# Varying a nanobody against TraD

A lysine on a helix of the conjugal transfer protein TraD lay at the heart of the site, with an isoleucine, a leucine and a phenylalanine of the starting nanobody gathered against it. All structures and outcomes here were computed predictions, and none was tested by experiment.

Target sequence: MNNDWLSEKITYISALKNPSDAQKLLLELDQIQYRTPDQEKKLNALIKAEKAIDRANKQKIAVRKLLNAEKEAERKARTRRLIQLGALFEIANLDQRDPAELLGVLLK

Starting nanobody: QVQLQESGGGLVQPGGSLRLSCAASGFTFDDYAMSWVRQAPGEGREWVSTIGILGLIIYYADSVEGRFTIARDNVKNTLYLLMDSLKSDDTAVYYCARGAERFRGEGPAYWGQGTQVTVSS

Modelled complex:
């Protein structure tokens, strides 16, 4: 599972027009067959940073979906309220009245 | 097209120093690892040194470690080899070489024309 994520991330970074220096260093360290302990430490830190960026991006997407759902729910609730108010106006014969008179009733 | 042009070779006495340069054009220089390779008369090509894209990962052949310094200038698109404590065994044509792929290193795939270094007393 972690190897699948890393393999896909390496492919993604390799196709970028302008990868960051951290991403470039990740690619260089990953391809070393027998890394020194210092190189392993650096590679692990760079992998951790890329995973943190991926998590942040997933969270941004989740927040955006939540906000869009809240906006959609608000629009539906407002539409339902307007329909209900229109129906109440029709039942009470308020739709036959002068708009200025109606405004006075509503502003109370 | 990839172009690599080496310069700075010449005749030097044992214990002397030289600085080789390689001007690169026709590709995005800082996307590729770069190498120096040499070929002595009547011998095959011998890898000398490799420097990574950012200049942070550097390797040397055992025969030159401690005496040669590889460097790159990604602003000027130039690769360098600073050679100190030269020996007669260092006599060779020195080639600048680029890897085959962006960011990842297969061995050298593109070569310059070479510059002659001769160390003799």
């Amino acid at each position: 599972m972690n190897n699948d994520w890393l393999s896909e991330k390496i492919t993604y970074i390799s196709a970028l027009k302008n990868p960051s220096d951290a991403q470039k260093l990740l690619l260089e360290l990953d391809q070393i067959q027998y890394r020194t302990p210092d190189q392993e430490k650096k590679l692990n830190a760079l992998i951790k940073a890329e995973k943190a960026i991926d998590r942040a991006n997933k969270q941004k997407i989740a927040v955006r979906k939540l906000l869009n759902a809240e906006k959609e729910a608000e629009r539906k609730a407002r539409t339902r309220r307007l329909i209900q108010l229109g129906a109440l106006f029709e039942i009470a014969n308020l739709d036959q009245r002068d708009p200025a008179e109606l405004l006075g009733v509503l502003l109370k | 097209q990839v172009q690599l042009q080496e310069s700075g070779g010449g005749l030097v006495q044992p214990g002397g120093s030289l600085r080789l340069s390689c001007a690169a054009s026709g590709f995005t220089f800082d996307d590729y690892a770069m190498s120096w390779v040499r070929q002595a008369p009547g011998e095959g090509r011998e890898w000398v040194s490799t420097i990574g894209i950012l200049g942070l990962i550097i390797y040397y052949a055992d025969s030159v470690e401690g005496r040669f310094t590889i460097a790159r200038d990604n602003v000027k698109n130039t690769l360098y080899l600073l050679m100190d404590s030269l020996k007669s065994d260092d006599t060779a044509v020195y080639y600048c070489a680029r890897g085959a792929e962006r960011f990842r290193g297969e061995g050298p795939a593109y070569w310059g024309q070479g510059t002659q270094v001769t160390v003799s007393s």

Residues were numbered sequentially along each chain, without an antibody numbering scheme. The nanobody's CDR2 loop lay along the target from that lysine, Lys24, to Ile32, while CDR3 spanned Ser14 to Gln31. Each mutation was made in the binder and compared with the baseline, the best design so far.

## 1. Arginine in place of Leu54

Arginine in place of Leu54, in CDR2, ranked far lower than the starting design. The leucine had rested against the target's Asp21, Lys24 and Leu25, whereas the variant could not be placed with confidence. Trading nonpolar packing for a positive charge near Lys24 may have been the cause.

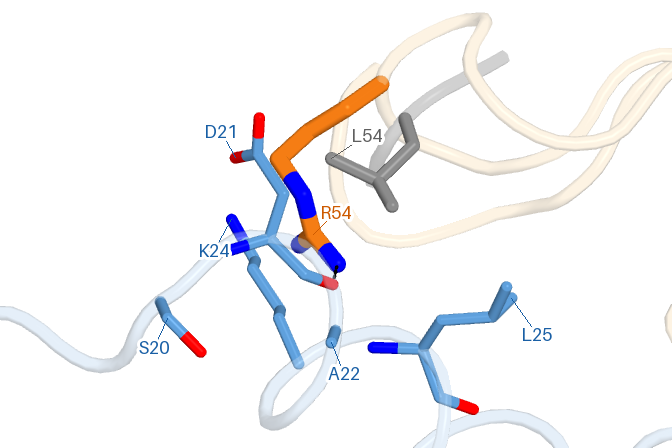
Arginine (orange) in place of Leu54 (gray), with target residues including Asp21, Lys24 and Leu25 in blue. Dashes in these pictures mark polar contacts in a single prediction; some don't hold up in repeat predictions, and the text doesn't count them.

## 2. Phenylalanine in place of Arg102

With phenylalanine in place of Arg102, in CDR3, the design ranked far lower. The arginine had hydrogen-bonded to the target backbone at Leu16 and Lys17. A phenyl ring cannot donate such bonds, which probably explained why no reliable pose emerged.

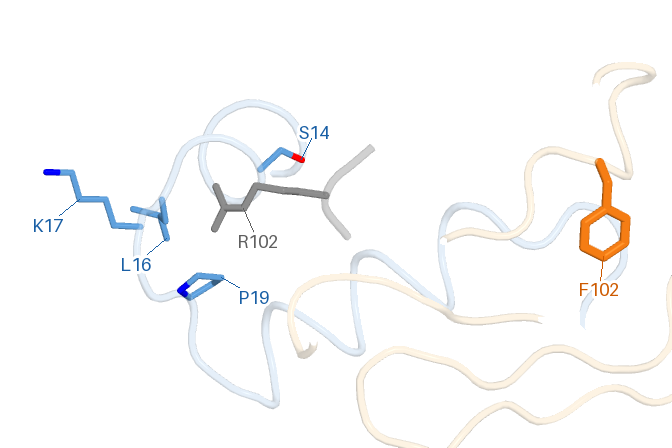
Phenylalanine in place of Arg102, overlaid on the baseline pose near target Leu16 and Lys17.

## 3. Proline in place of Leu54

Proline in place of Leu54 also ranked far lower. Leucine's contacts with target Asp21, Lys24 and Leu25 gave way to an uncertain placement. Although nonpolar, proline is shorter and restricts the backbone, so it may have distorted the loop.

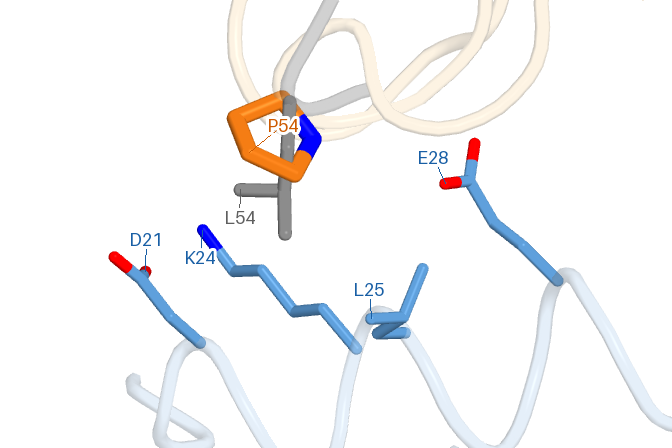
Proline in place of Leu54, overlaid on the baseline pose near target Asp21, Lys24 and Leu25.

## 4. Tyrosine in place of Arg102

Putting tyrosine in place of Arg102 sent the design far lower in the ranking, and its pose was unresolved. Tyrosine can donate a hydrogen bond, but a hydroxyl on a rigid ring seemed a poor substitute for arginine at the backbone of target Leu16 and Lys17.

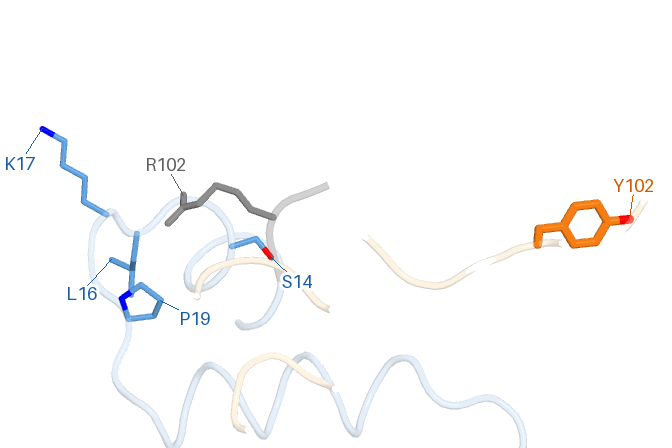
Tyrosine in place of Arg102, superimposed on the baseline beside target Leu16, Lys17 and Pro19.

## 5. Glutamine in place of Arg102

Glutamine in place of Arg102 ranked far lower too, leaving no dependable pose. Glutamine is flexible and polar, but shorter than arginine and neutral. The bonds to the target backbone may therefore have required reach or positive charge as well as a donor.

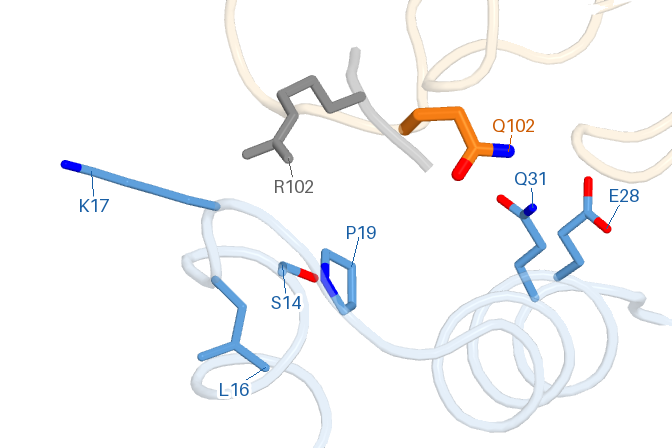
Glutamine in place of Arg102, overlaid on the baseline pose with target Ser14, Leu16 and Lys17.

## 6. Tyrosine in place of Leu54

The variant with tyrosine in place of Leu54 ranked lower, though by less than those with arginine or proline. Its position on the target was uncertain. The ring perhaps preserved some of leucine's nonpolar character while fitting less well against target Lys24 and Leu25.

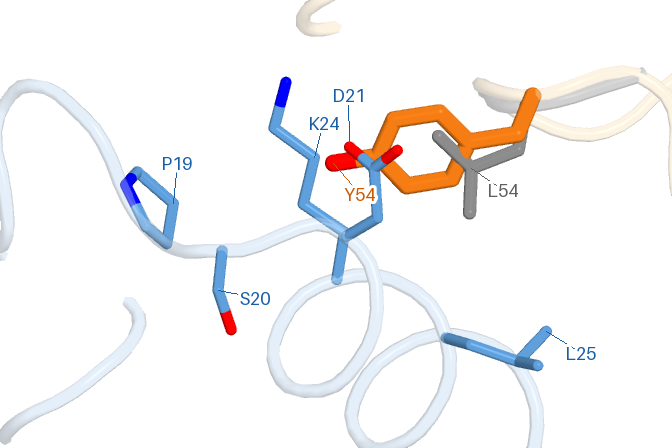
Tyrosine in place of Leu54, superimposed on the baseline beside target Asp21, Lys24 and Leu25.

## 7. Lysine in place of Leu54

Lysine in place of Leu54 ranked far lower. Target Asp21, which the leucine had touched, offered a possible charge partner, yet no convincing complex formed in the model. As with arginine, a cation seemed ill suited to the neighboring Lys24 and Leu25.

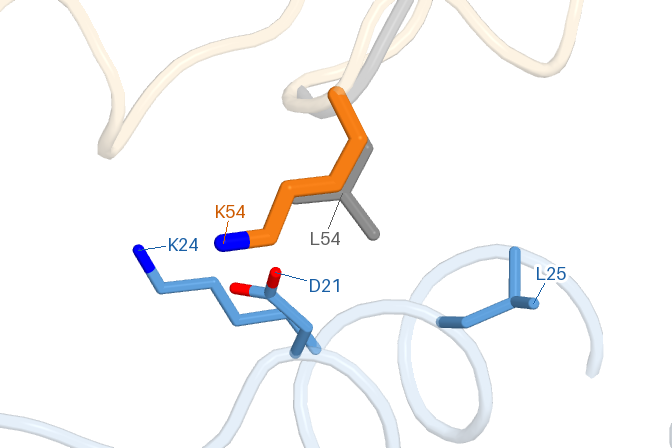
Lysine in place of Leu54, overlaid on the baseline pose near target Asp21, Lys24 and Leu25.

## 8. Serine in place of Asp30

Serine in place of Asp30, in CDR1, ranked about level with the baseline and was not kept. Both residues only grazed target Lys24, so there was apparently little to gain or lose.

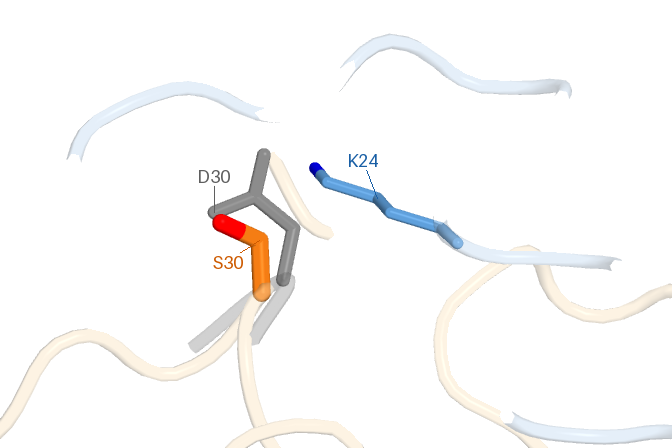
Serine in place of Asp30, near target Lys24.

## 9. Tyrosine in place of Phe103

With tyrosine in place of Phe103, in CDR3, the design ranked lower. The phenylalanine had nestled among target Ser14, Pro19, Lys24 and Leu27, but the variant had no trustworthy pose. The added hydroxyl may have lacked room or a hydrogen-bond partner there.

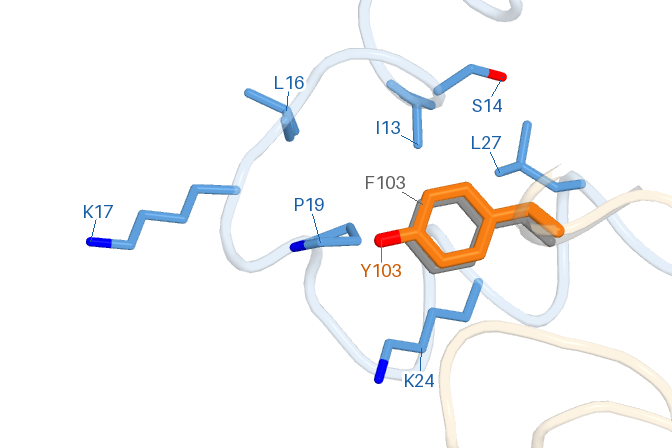
Tyrosine in place of Phe103, among target Ser14, Pro19, Lys24 and Leu27.

## 10. Serine in place of Gly52

Serine in place of Gly52, in CDR2, ranked higher and became the baseline. Glycine had scarcely reached target Glu28, whereas serine hydrogen-bonded to it, a natural pairing of hydroxyl and carboxylate.

Nearby contacts shifted too. The binder's Asp30 gained a salt bridge to target Lys24. Its Leu54 left target Asp21 and Lys24 for packing and a backbone hydrogen bond with Glu28, while its Ile53 stopped packing against that glutamate. The benefit may have come from this whole rearrangement.

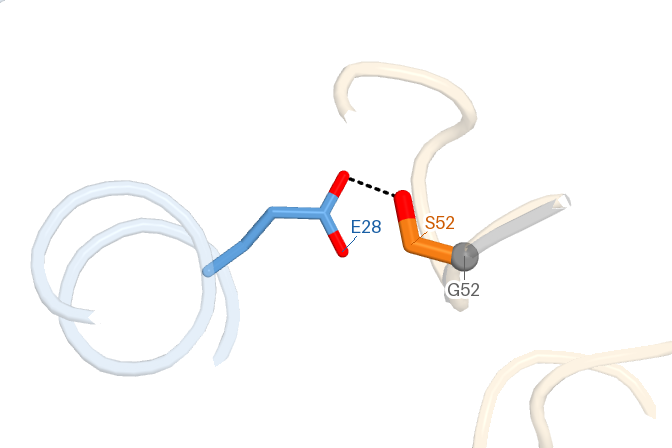
Serine in place of Gly52 beside target Glu28, with the previous binder overlaid on the new pose.

## 11. Serine in place of Asp30

On the new baseline, serine in place of Asp30 again left the ranking essentially unchanged, and aspartate stayed. A hydrogen bond to target Lys24 replaced the salt bridge, suggesting that either polar contact would serve.

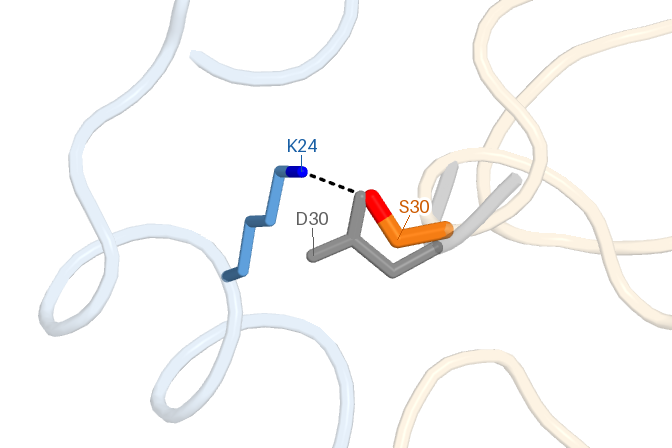
Serine in place of Asp30, shown with target Lys24.

## 12. Alanine in place of Gly105

Alanine in place of Gly105, in CDR3, ranked higher and was carried forward. The glycine's backbone had hydrogen-bonded to target Gln31 in the starting design, but it made no consistent contact in the current baseline. With alanine the bond returned, possibly because the methyl group limited the loop's flexibility.

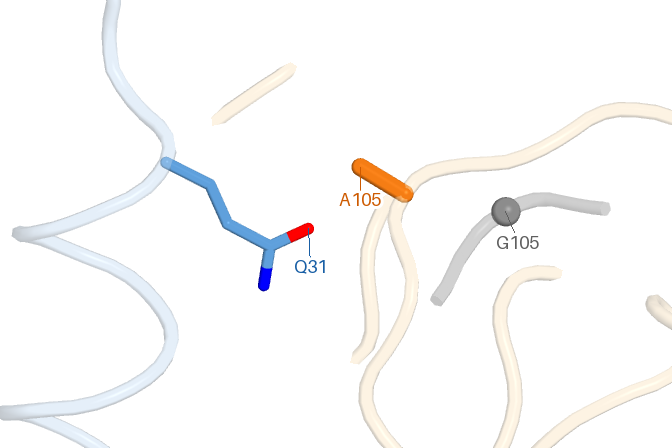
Alanine in place of Gly105, beside target Gln31.

## 13. Leucine in place of Phe103

The design ranked far lower with leucine in place of Phe103. Phenylalanine had contacted target Ser14, Pro19, Lys24 and Leu27, and by now its backbone also bonded to Gln31. The variant found no clear placement, perhaps because leucine could not fill the space of the broad, flat ring.

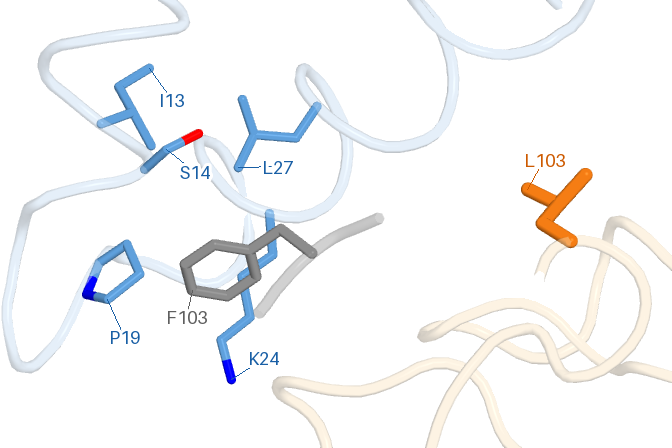
Leucine in place of Phe103, overlaid on the baseline pose among target Ser14, Pro19, Lys24 and Leu27.

## 14. Glutamate in place of Arg102

Glutamate in place of Arg102 ranked far lower. Arginine had still been bonded to the backbone of target Leu16 and Lys17, and without it the pose was unreliable. A carboxylate cannot donate hydrogen bonds and would be expected to repel carbonyl oxygens.

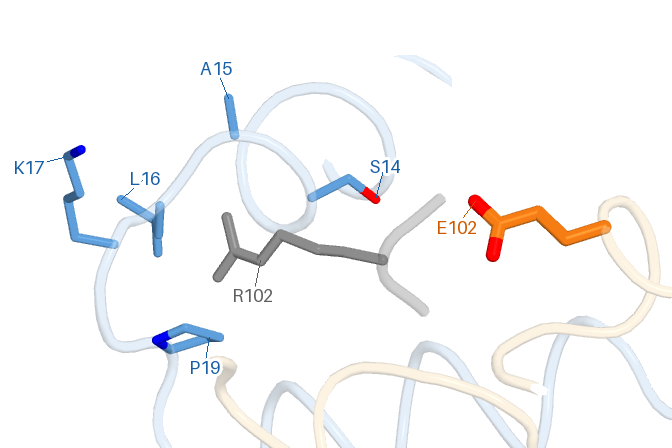
Glutamate in place of Arg102, superimposed on the baseline near target Ser14, Leu16 and Lys17.

## 15. Phenylalanine in place of Ile53

Phenylalanine in place of Ile53, in CDR2, ranked higher and joined the baseline. By this stage, isoleucine offered just a backbone hydrogen bond to target Glu28. Phenylalanine kept it and also lay against target Lys24, Leu27 and Glu28, so its larger ring probably covered the helix better. The binder's Asp30 added a backbone hydrogen bond to target Lys24, and its Leu54 regained packing against that lysine.

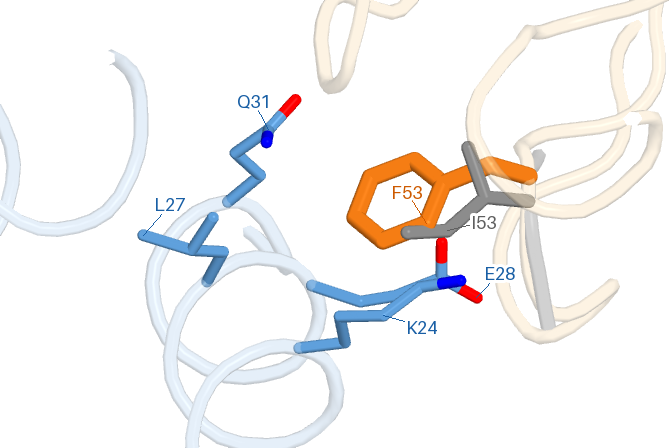
Phenylalanine in place of Ile53, with target Lys24, Leu27, Glu28 and Gln31.

## 16. Aspartate in place of Arg102

With aspartate in place of Arg102, the design ranked far lower. In this baseline, arginine bonded to the target backbone at Ser14 and Leu16, while the variant could not be positioned reliably. Short and negatively charged, aspartate presumably lacked both the reach and the donors.

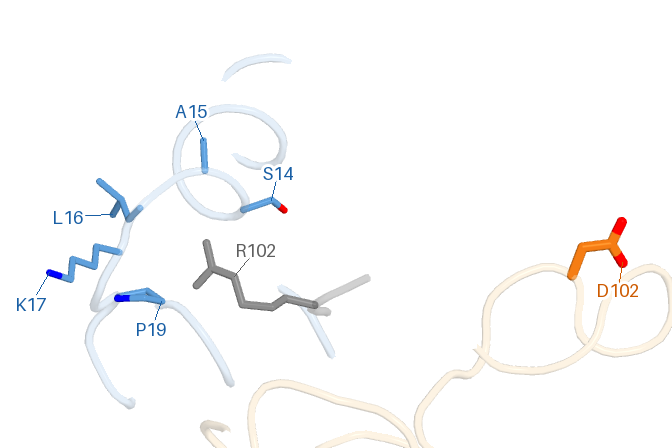
Aspartate in place of Arg102, overlaid on the baseline pose near target Ser14, Leu16 and Lys17.

## The best design and what the predictions favored

The best design carried serine in place of Gly52, phenylalanine in place of Ile53 and alanine in place of Gly105. It ranked far higher than the start, and its interface was predicted with moderate confidence.

Final nanobody: QVQLQESGGGLVQPGGSLRLSCAASGFTFDDYAMSWVRQAPGEGREWVSTISFLGLIIYYADSVEGRFTIARDNVKNTLYLLMDSLKSDDTAVYYCARGAERFRAEGPAYWGQGTQVTVSS

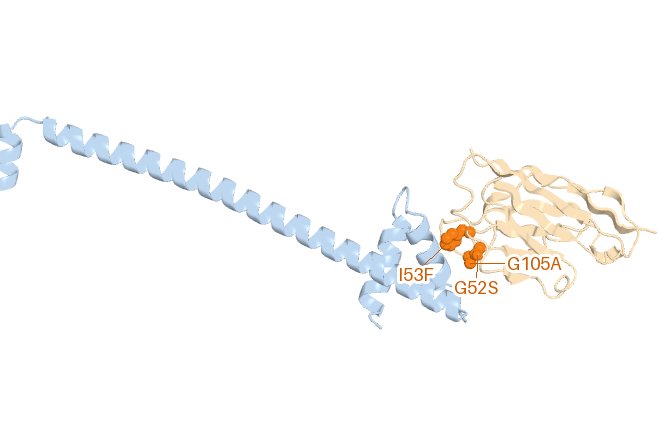
The final complex, with TraD in pale blue, the nanobody in pale orange and the mutated side chains as orange spheres.

The predictions favored a CDR2 that surrounded target Glu28 with hydrogen bonds, from a serine at position 52 and the backbone of residues 53 to 56. Nonpolar side chains completed this surface: an aromatic ring at 53, leucine at 54, and the unvaried Leu56 and Ile57 against target Ile32. In CDR1, Asp30 and Asp31 formed salt bridges with target Lys24, although serine had served about equally well at 30.

In CDR3, the predictions favored arginine at 102 to reach the target backbone and phenylalanine at 103 between target Pro19 and Leu27. Alanine was preferred to glycine at 105, perhaps for loop shape, since its bond to target Gln31 was not among the final contacts.

The binder residues to avoid were arginine, lysine, proline and tyrosine at 54, tyrosine and leucine at 103, and every replacement tried at 102, whether aromatic, amide or acidic.